# Replacements in a minibinder against 8-oxo-dGTP diphosphatase

The target, 8-oxo-dGTP diphosphatase from Lactobacillaceae: MNIEVVCAIVLNEEKQIFAGKRKARSLAGYWEFPGGKVEKAEGIKQALEREIMEELDVAITIGSVVIPTYSYHYQSGDVNLHFYFARPVTKMIKPKIYEEYAWLSIQQLRDKNWLPANQRVLEKLSKCDLNKVEFNE

The starting binder, 71 residues with three helices: RELTEEEVDQLYEEFDRLLEAFRRNGGGLTEEDREAFRRLLPILEESMPDGFPFSSSDIAIFATILEILEQ

A model of the two together, with the target as the first chain:
């Protein structure tokens, strides 16, 4: 069984990236990008819009792919990770799931505690010109 | 199946302990720690199809274990 996961690299006007640390259970203090599992009968971008509305209470404009779909093979199938750039339609967000959150530069992202699986995206972001990211035209 | 809040907390604590040991040992694993990582996989797998928590951190945990065990 394949599991499709969507994550957003949400940029503000200053080209800072949104990240947060989940409430309650995060004893390790790991930071994450918003996102979640694609549900049955929805598309990848539809899932991303839904997850961001649920987690940040904001509509988004979805931009280009951050990295090619990245897959981990496991016993029952693949876990497929889809990373997209996004920007909020409005400036006001209301993060609902995070104990701590911030808009961070690439350098500031490096100062947070991340699981190894996020390192590929972080490395890609360190090499991106965030001013050239394209959004739906 | 859905994991209880207590089961998730225990899984996260065990994962963090193992990851810390992995890093301290310069990326090497004792047989005990390798087996401990291996025991976490079926717990995560059982919950993933329909009941897996929707957090991207939980997905990153699964992916990290798979990477570590592949080395």

The target site combines nonpolar and aromatic strand residues (Ile3, Val5, Tyr72, Tyr74, Val79), a loop surface (Leu27, Tyr30, Leu115) beside Pro116, and charged side chains including Arg25, Glu32, Lys37 and Arg120. All structures and outcomes here are computed predictions, not measurements.

Each design makes replacements in the parent sequence, meaning the best binder so far. They carry forward only if the design improves on it.

## Design 1

Q: Would glutamate 13 to isoleucine, leucine 19 to phenylalanine, methionine 48 to tyrosine and isoleucine 59 to phenylalanine be a gain or a loss for binding?

A: A predicted loss, and the variant cannot be placed reliably on the target. In the parent, binder Met48 rests on target Ile3 and Tyr74, and binder Ile59 on target Val5. Aromatic rings may crowd this strand surface, though no single replacement can be blamed.

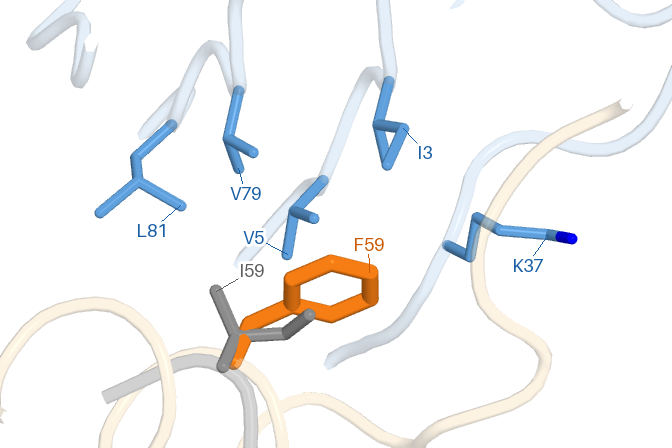
Isoleucine 59 to phenylalanine, with the old side chain gray, the new one orange, and target residues including Val5 and Lys37 blue. In every panel, a dashed line is a polar contact in that particular model; some don't hold up in repeat predictions, and the text doesn't count them.

## Design 2

Q: With tyrosine 12 to phenylalanine, arginine 23 to lysine, isoleucine 59 to leucine and phenylalanine 62 to leucine, should the design bind worse than the parent sequence?

A: No, predicted binding is about the same, so the parent stays. Binder Leu59 keeps target Val5 and adds Gly36 and Lys37, while binder Leu62 keeps target Val79 but loses Tyr74. Binder Lys23 hydrogen-bonds to target Tyr30 instead of the Trp114 backbone. These conservative exchanges may balance out.

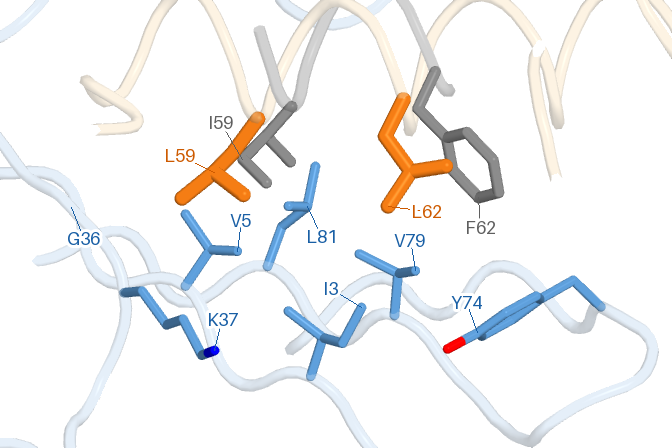
Isoleucine 59 and phenylalanine 62, each to leucine, with target Val5, Lys37, Tyr74 and Val79.

## Design 3

Q: True or false: tyrosine 12 to histidine, phenylalanine 15 to tyrosine and glutamate 45 to lysine leave binding about equal?

A: False; predicted binding is worse, with no dependable bound structure. In the parent, binder Phe15 lies against target Leu115, and binder Glu45 hydrogen-bonds to the target's Gln75 backbone. A hydroxyl near leucine or the charge reversal could disturb these contacts.

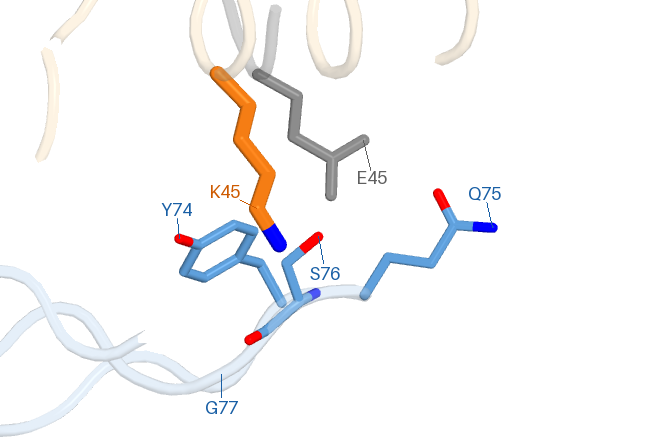
Glutamate 45 to lysine, overlaid on the parent's pose, with target Tyr74, Gln75 and Ser76.

## Design 4

Q: Are aspartate 9 to serine, glutamate 45 to lysine, alanine 60 to lysine and glutamate 67 to lysine together affinity-enhancing, affinity-reducing or affinity-neutral?

A: Affinity-reducing, by prediction, and the binder's placement is uncertain. The parent's small Ala60 sits against target Leu115, where lysine may not fit. Its Glu67 forms a salt bridge with target Arg120, which lysine would probably repel.

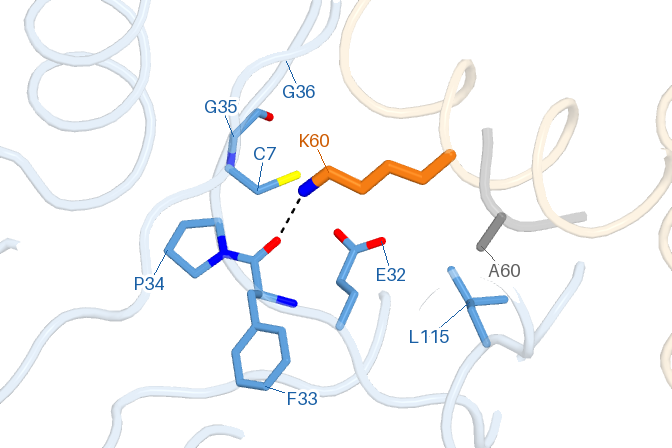
Alanine 60 to lysine, with target Glu32, Gly35 and Leu115.

## Design 5

Q: Do tyrosine 12 to glutamine and aspartate 58 to glutamate make a better binder?

A: No, it is predicted to be worse, and no convincing complex emerges. The parent's Tyr12 only grazes target Arg25 and Leu27, while its Asp58 forms a salt bridge with that arginine. Glutamate keeps the charge, but its extra length may misplace it. Losing the ring could also matter.

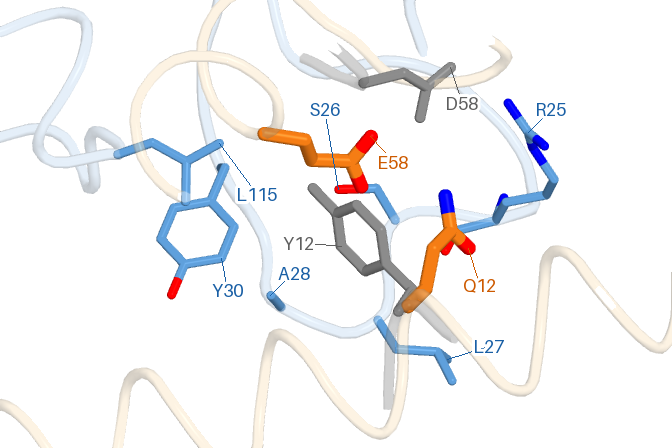
Tyrosine 12 to glutamine and aspartate 58 to glutamate, overlaid on the parent's pose, with target Arg25 and Leu27.

## Design 6

Q: Is the design with glutamate 45 to valine, aspartate 58 to glutamate and alanine 63 to asparagine a poorer binder than the parent sequence?

A: Yes, it is expected to be poorer, again without a trustworthy placement. Binder Glu58 recurs, raising suspicion without isolating it. Binder Asn63 also puts a polar amide where alanine meets target Tyr72, and binder Val45 cannot make a side-chain hydrogen bond.

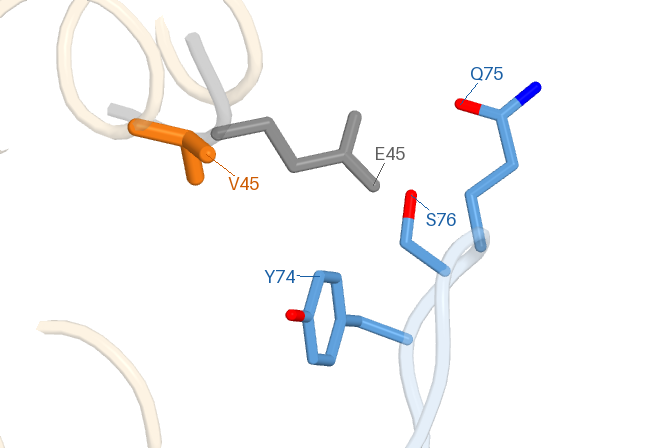
Glutamate 45 to valine, overlaid on the parent's pose, with target Tyr74, Gln75 and Ser76.

## Design 7

Q: Would proline 49 to phenylalanine and alanine 63 to valine be a gain or a loss?

A: A predicted gain, and both carry forward. Binder Phe49 keeps proline's contact with target Met1, while binder Val63 keeps target Tyr72 and also reaches Ala117. Elsewhere, binder Asp9 gains a salt bridge with target Arg25. The larger nonpolar side chains plausibly fill the interface better.

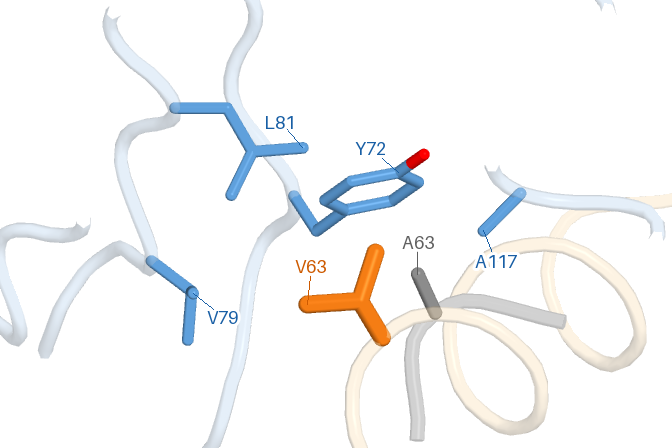
Alanine 63 to valine, with target Tyr72, Val79 and Ala117.

## Design 8

Q: Should glycine 28 to arginine and threonine 64 to serine weaken binding?

A: No, predicted binding improves, and this becomes the parent sequence. Binder Ser64 stays against target Pro116 and restores a hydrogen bond to the target's Ala117 backbone that design 7 loses. Shedding threonine's methyl may help the hydroxyl approach. Binder Arg28 makes no lasting target contact, though an indirect effect is possible.

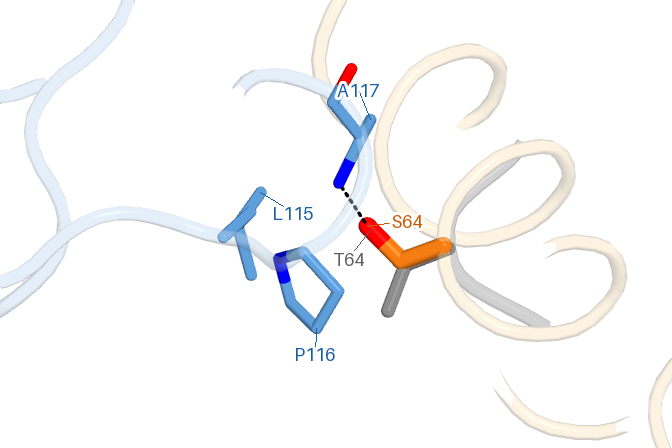
Threonine 64 to serine, with target Leu115, Pro116 and Ala117.

## Design 9

Q: True or false: the design with leucine 19 to phenylalanine, isoleucine 61 to valine and leucine 66 to lysine binds about as well as its parent?

A: False; it is predicted to bind better, and all three are kept. Binder Lys66 lies along target Tyr72 and Tyr74 and hydrogen-bonds to the His73 backbone, which leucine's side chain cannot do. Its hydrocarbon stem and polar tip seem suited to this strand. Binder Phe19 retains target Tyr30 and Pro116, while binder position 61 shifts from target Leu27 to Leu115.

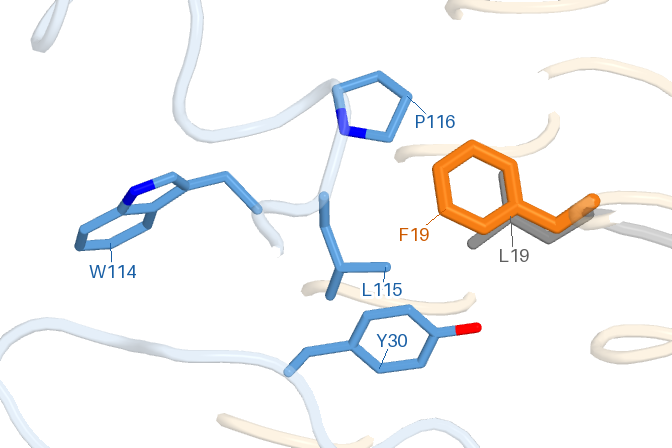
Leucine 19 to phenylalanine, with target Tyr30 and Pro116.

## Design 10

Q: Do aspartate 9 to glycine, phenylalanine 49 to asparagine and glutamate 67 to tryptophan count as enhancing, reducing or neutral for affinity?

A: Neutral, as modelled, so none is kept. In the current parent, binder Phe49 spreads across target Ile3, Tyr74 and Ser76 through Val79; asparagine instead hydrogen-bonds to Ser76. Binder Trp67 trades glutamate's hydrogen bond and salt bridge for packing against target Pro116, Gln119 and Arg120. The new contacts may offset those lost.

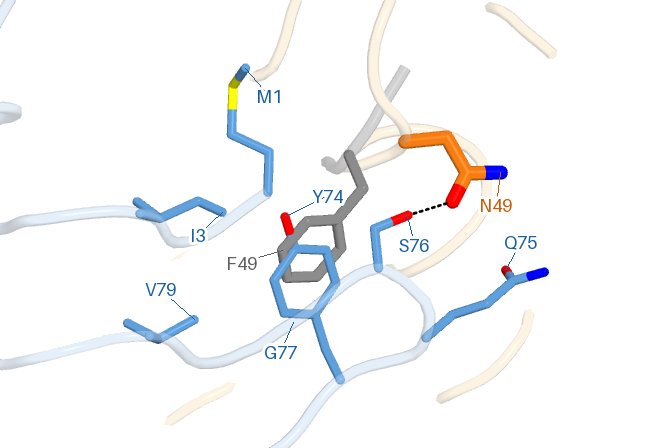
Phenylalanine 49 to asparagine, with target Ile3, Tyr74 and Ser76.

## Design 11

Q: Do phenylalanine 52 to glutamine and phenylalanine 62 to tyrosine improve the binder?

A: No, predicted binding is worse. Binder position 52 only brushes target Lys37 either way, and binder Tyr62 exchanges a glancing contact with target Tyr74 for packing against Val79. These local contacts do not explain the decline, although binder Glu5 also loses its salt bridge with target Arg25.

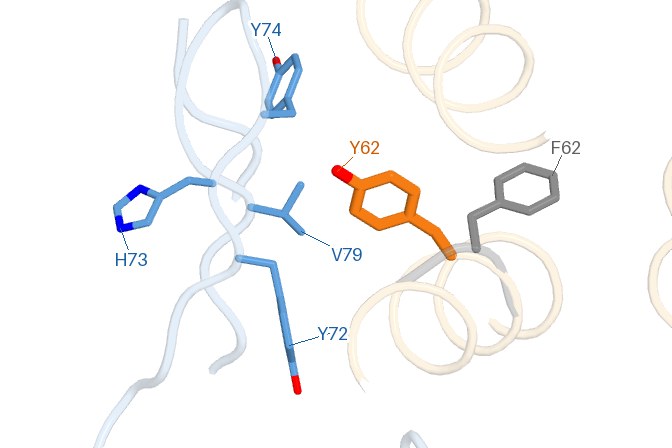
Phenylalanine 62 to tyrosine, with target Tyr72, Tyr74 and Val79.

## Design 12

Q: Do glutamate 45 to valine, methionine 48 to leucine, serine 56 to glycine and valine 63 to alanine give a poorer binder?

A: No, an equivalent one by prediction, and the parent sequence stands. Binder Val45 loses glutamate's hydrogen bonds but keeps target Tyr74, and binder Leu48 keeps target Ile3. Binder Gly56 loosens contact with target Gly36, and binder Ala63 loses target Val79. These contacts may be dispensable, or opposing effects may cancel.

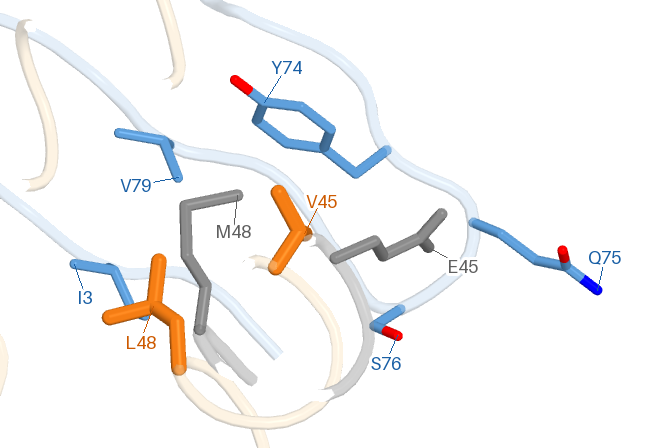
Glutamate 45 to valine and methionine 48 to leucine, with target Ile3, Tyr74 and Ser76.

## Design 13

Q: Would serine 57 to arginine, valine 63 to phenylalanine and glutamate 67 to isoleucine be a gain or a loss?

A: A computed loss. Binder Phe63 adds contacts with target Tyr70 and Leu81, but binder Arg57 gives up serine's hydrogen bond to target Arg22. Binder Ile67 loses the bonds to target Tyr72 and Arg120. Extra bulk apparently fails to repay the lost polar pairing.

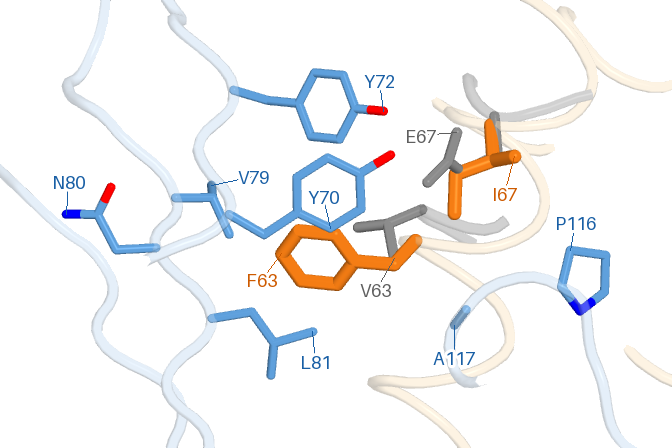
Valine 63 to phenylalanine and glutamate 67 to isoleucine, with target Tyr70, Tyr72 and Pro116.

## Design 14

Q: Should the design with phenylalanine 54 to tryptophan and isoleucine 68 to arginine bind worse than the parent sequence?

A: Yes, it is expected to bind worse. Binder Trp54 preserves the hydrogen bond from its backbone to target Lys37. Binder Arg68, however, loses isoleucine's contact with target Pro116 and finds no stable partner, perhaps because a charge suits that nonpolar ring poorly.

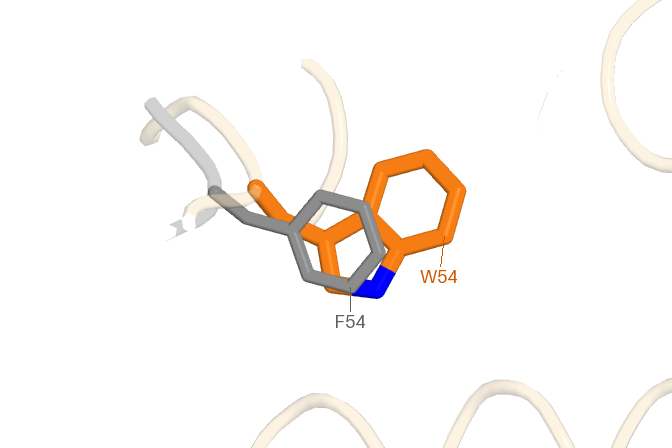
Phenylalanine 54 to tryptophan, with no target residue near enough to draw.

## Design 15

Q: True or false: tyrosine 12 to phenylalanine and leucine 29 to alanine leave binding about unchanged?

A: False; modelled binding is better, and both carry forward. Binder position 12 rests on target Arg25 with either ring, and binder position 29 has no persistent target contact, so neither directly explains the gain. Binder Phe19 and Ser64 newly meet target Leu115, suggesting a subtle change in seating.

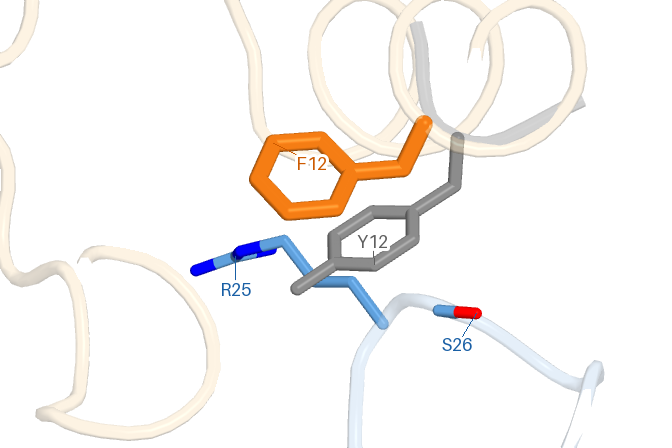
Tyrosine 12 to phenylalanine, with target Arg25 and Ser26.

## Design 16

Q: Are phenylalanine 52 to tryptophan, proline 53 to glutamine and serine 64 to valine affinity-enhancing, affinity-reducing or affinity-neutral?

A: Strongly affinity-reducing, by prediction. Binder Val64 still meets target Pro116 but has no hydroxyl to bond with the target's Ala117 backbone. Binder positions 52 and 53 hardly engage the target, yet removing proline may loosen the loop leading into helix 3. Either effect could contribute.

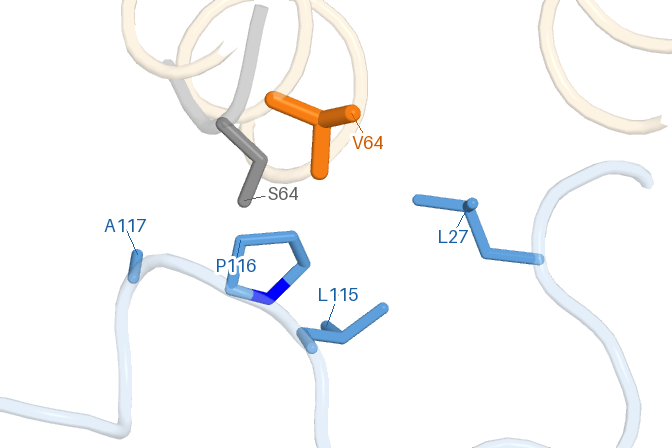
Serine 64 to valine, with target Leu27, Pro116 and Ala117.

## Design 17

Q: Do leucine 41 to glutamate, glutamate 45 to valine, methionine 48 to leucine and phenylalanine 62 to isoleucine make a better binder?

A: Yes, predicted binding improves, and all four are kept. Binder Glu41 lies against target Tyr74, which leucine only skims, while binder Ile62 largely withdraws from that ring. Binder Val45 keeps target Tyr74 without glutamate's hydrogen bonds, and binder Leu48 keeps target Ile3. Repacking around the tyrosine may help. Val45 and Leu48 also occur in the neutral design 12, so their own contribution is unclear.

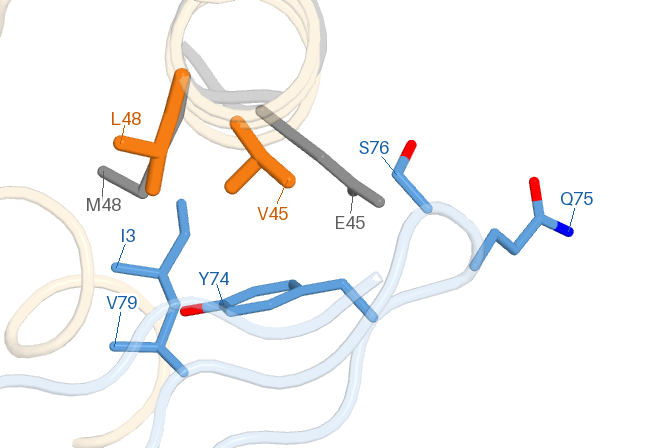
Glutamate 45 to valine and methionine 48 to leucine, with target Ile3, Tyr74 and Val79.

## The resulting binder

Design 17 is the best overall, with far better predicted binding than the start: RELTEEEVDQLFEEFDRLFEAFRRNGGRATEEDREAFRRLEPILVESLFDGFPFSSSDIAVIVSIKEILEQ

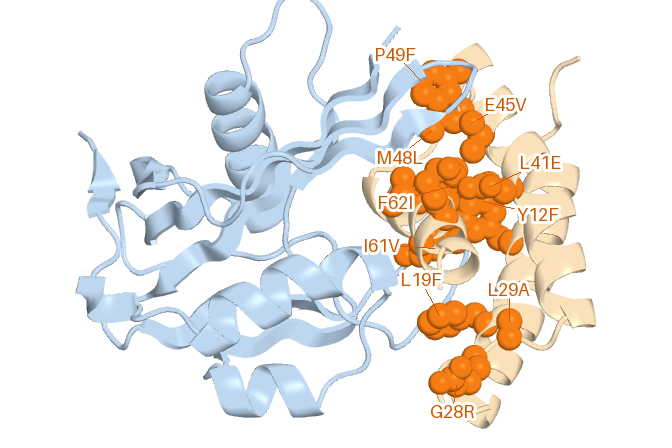
The final complex, with the target pale blue, the binder pale orange, and side chains that differ from the start as orange spheres.

## What does this target want from a binder?

On helix 1, the predictions favor phenylalanines at binder positions 12, 15 and 19, covering target Arg25, Leu27, Tyr30, Leu115 and Pro116. Acidic binder residues at 5, 9 and 58 pair with target Arg25.

Against the target's strands, they favor medium-sized nonpolar side chains at binder positions 45, 48, 59 and 63, and a lysine at 66 that both packs and hydrogen-bonds. Binder Phe49 covers a broad patch, and binder Glu67 links target Tyr72 and Arg120, although one design replaces both without a net predicted cost.

Helix 3 appears to suit small residues where it approaches the target closely. Binder Ser56 bonds to target Gly35, binder Ser57 to target Glu32, and binder Ser64 to target Ala117, while binder position 60 remains alanine.

The predictions disfavor designs with lysine at binder positions 45, 60 or 67, arginine at 57 or 68, glutamate at 58, aromatic rings at 48, 59 or 63, or valine at 64 alongside an altered 52–53 loop. Every replacement comes with others, so these warnings apply most firmly to the combinations tried.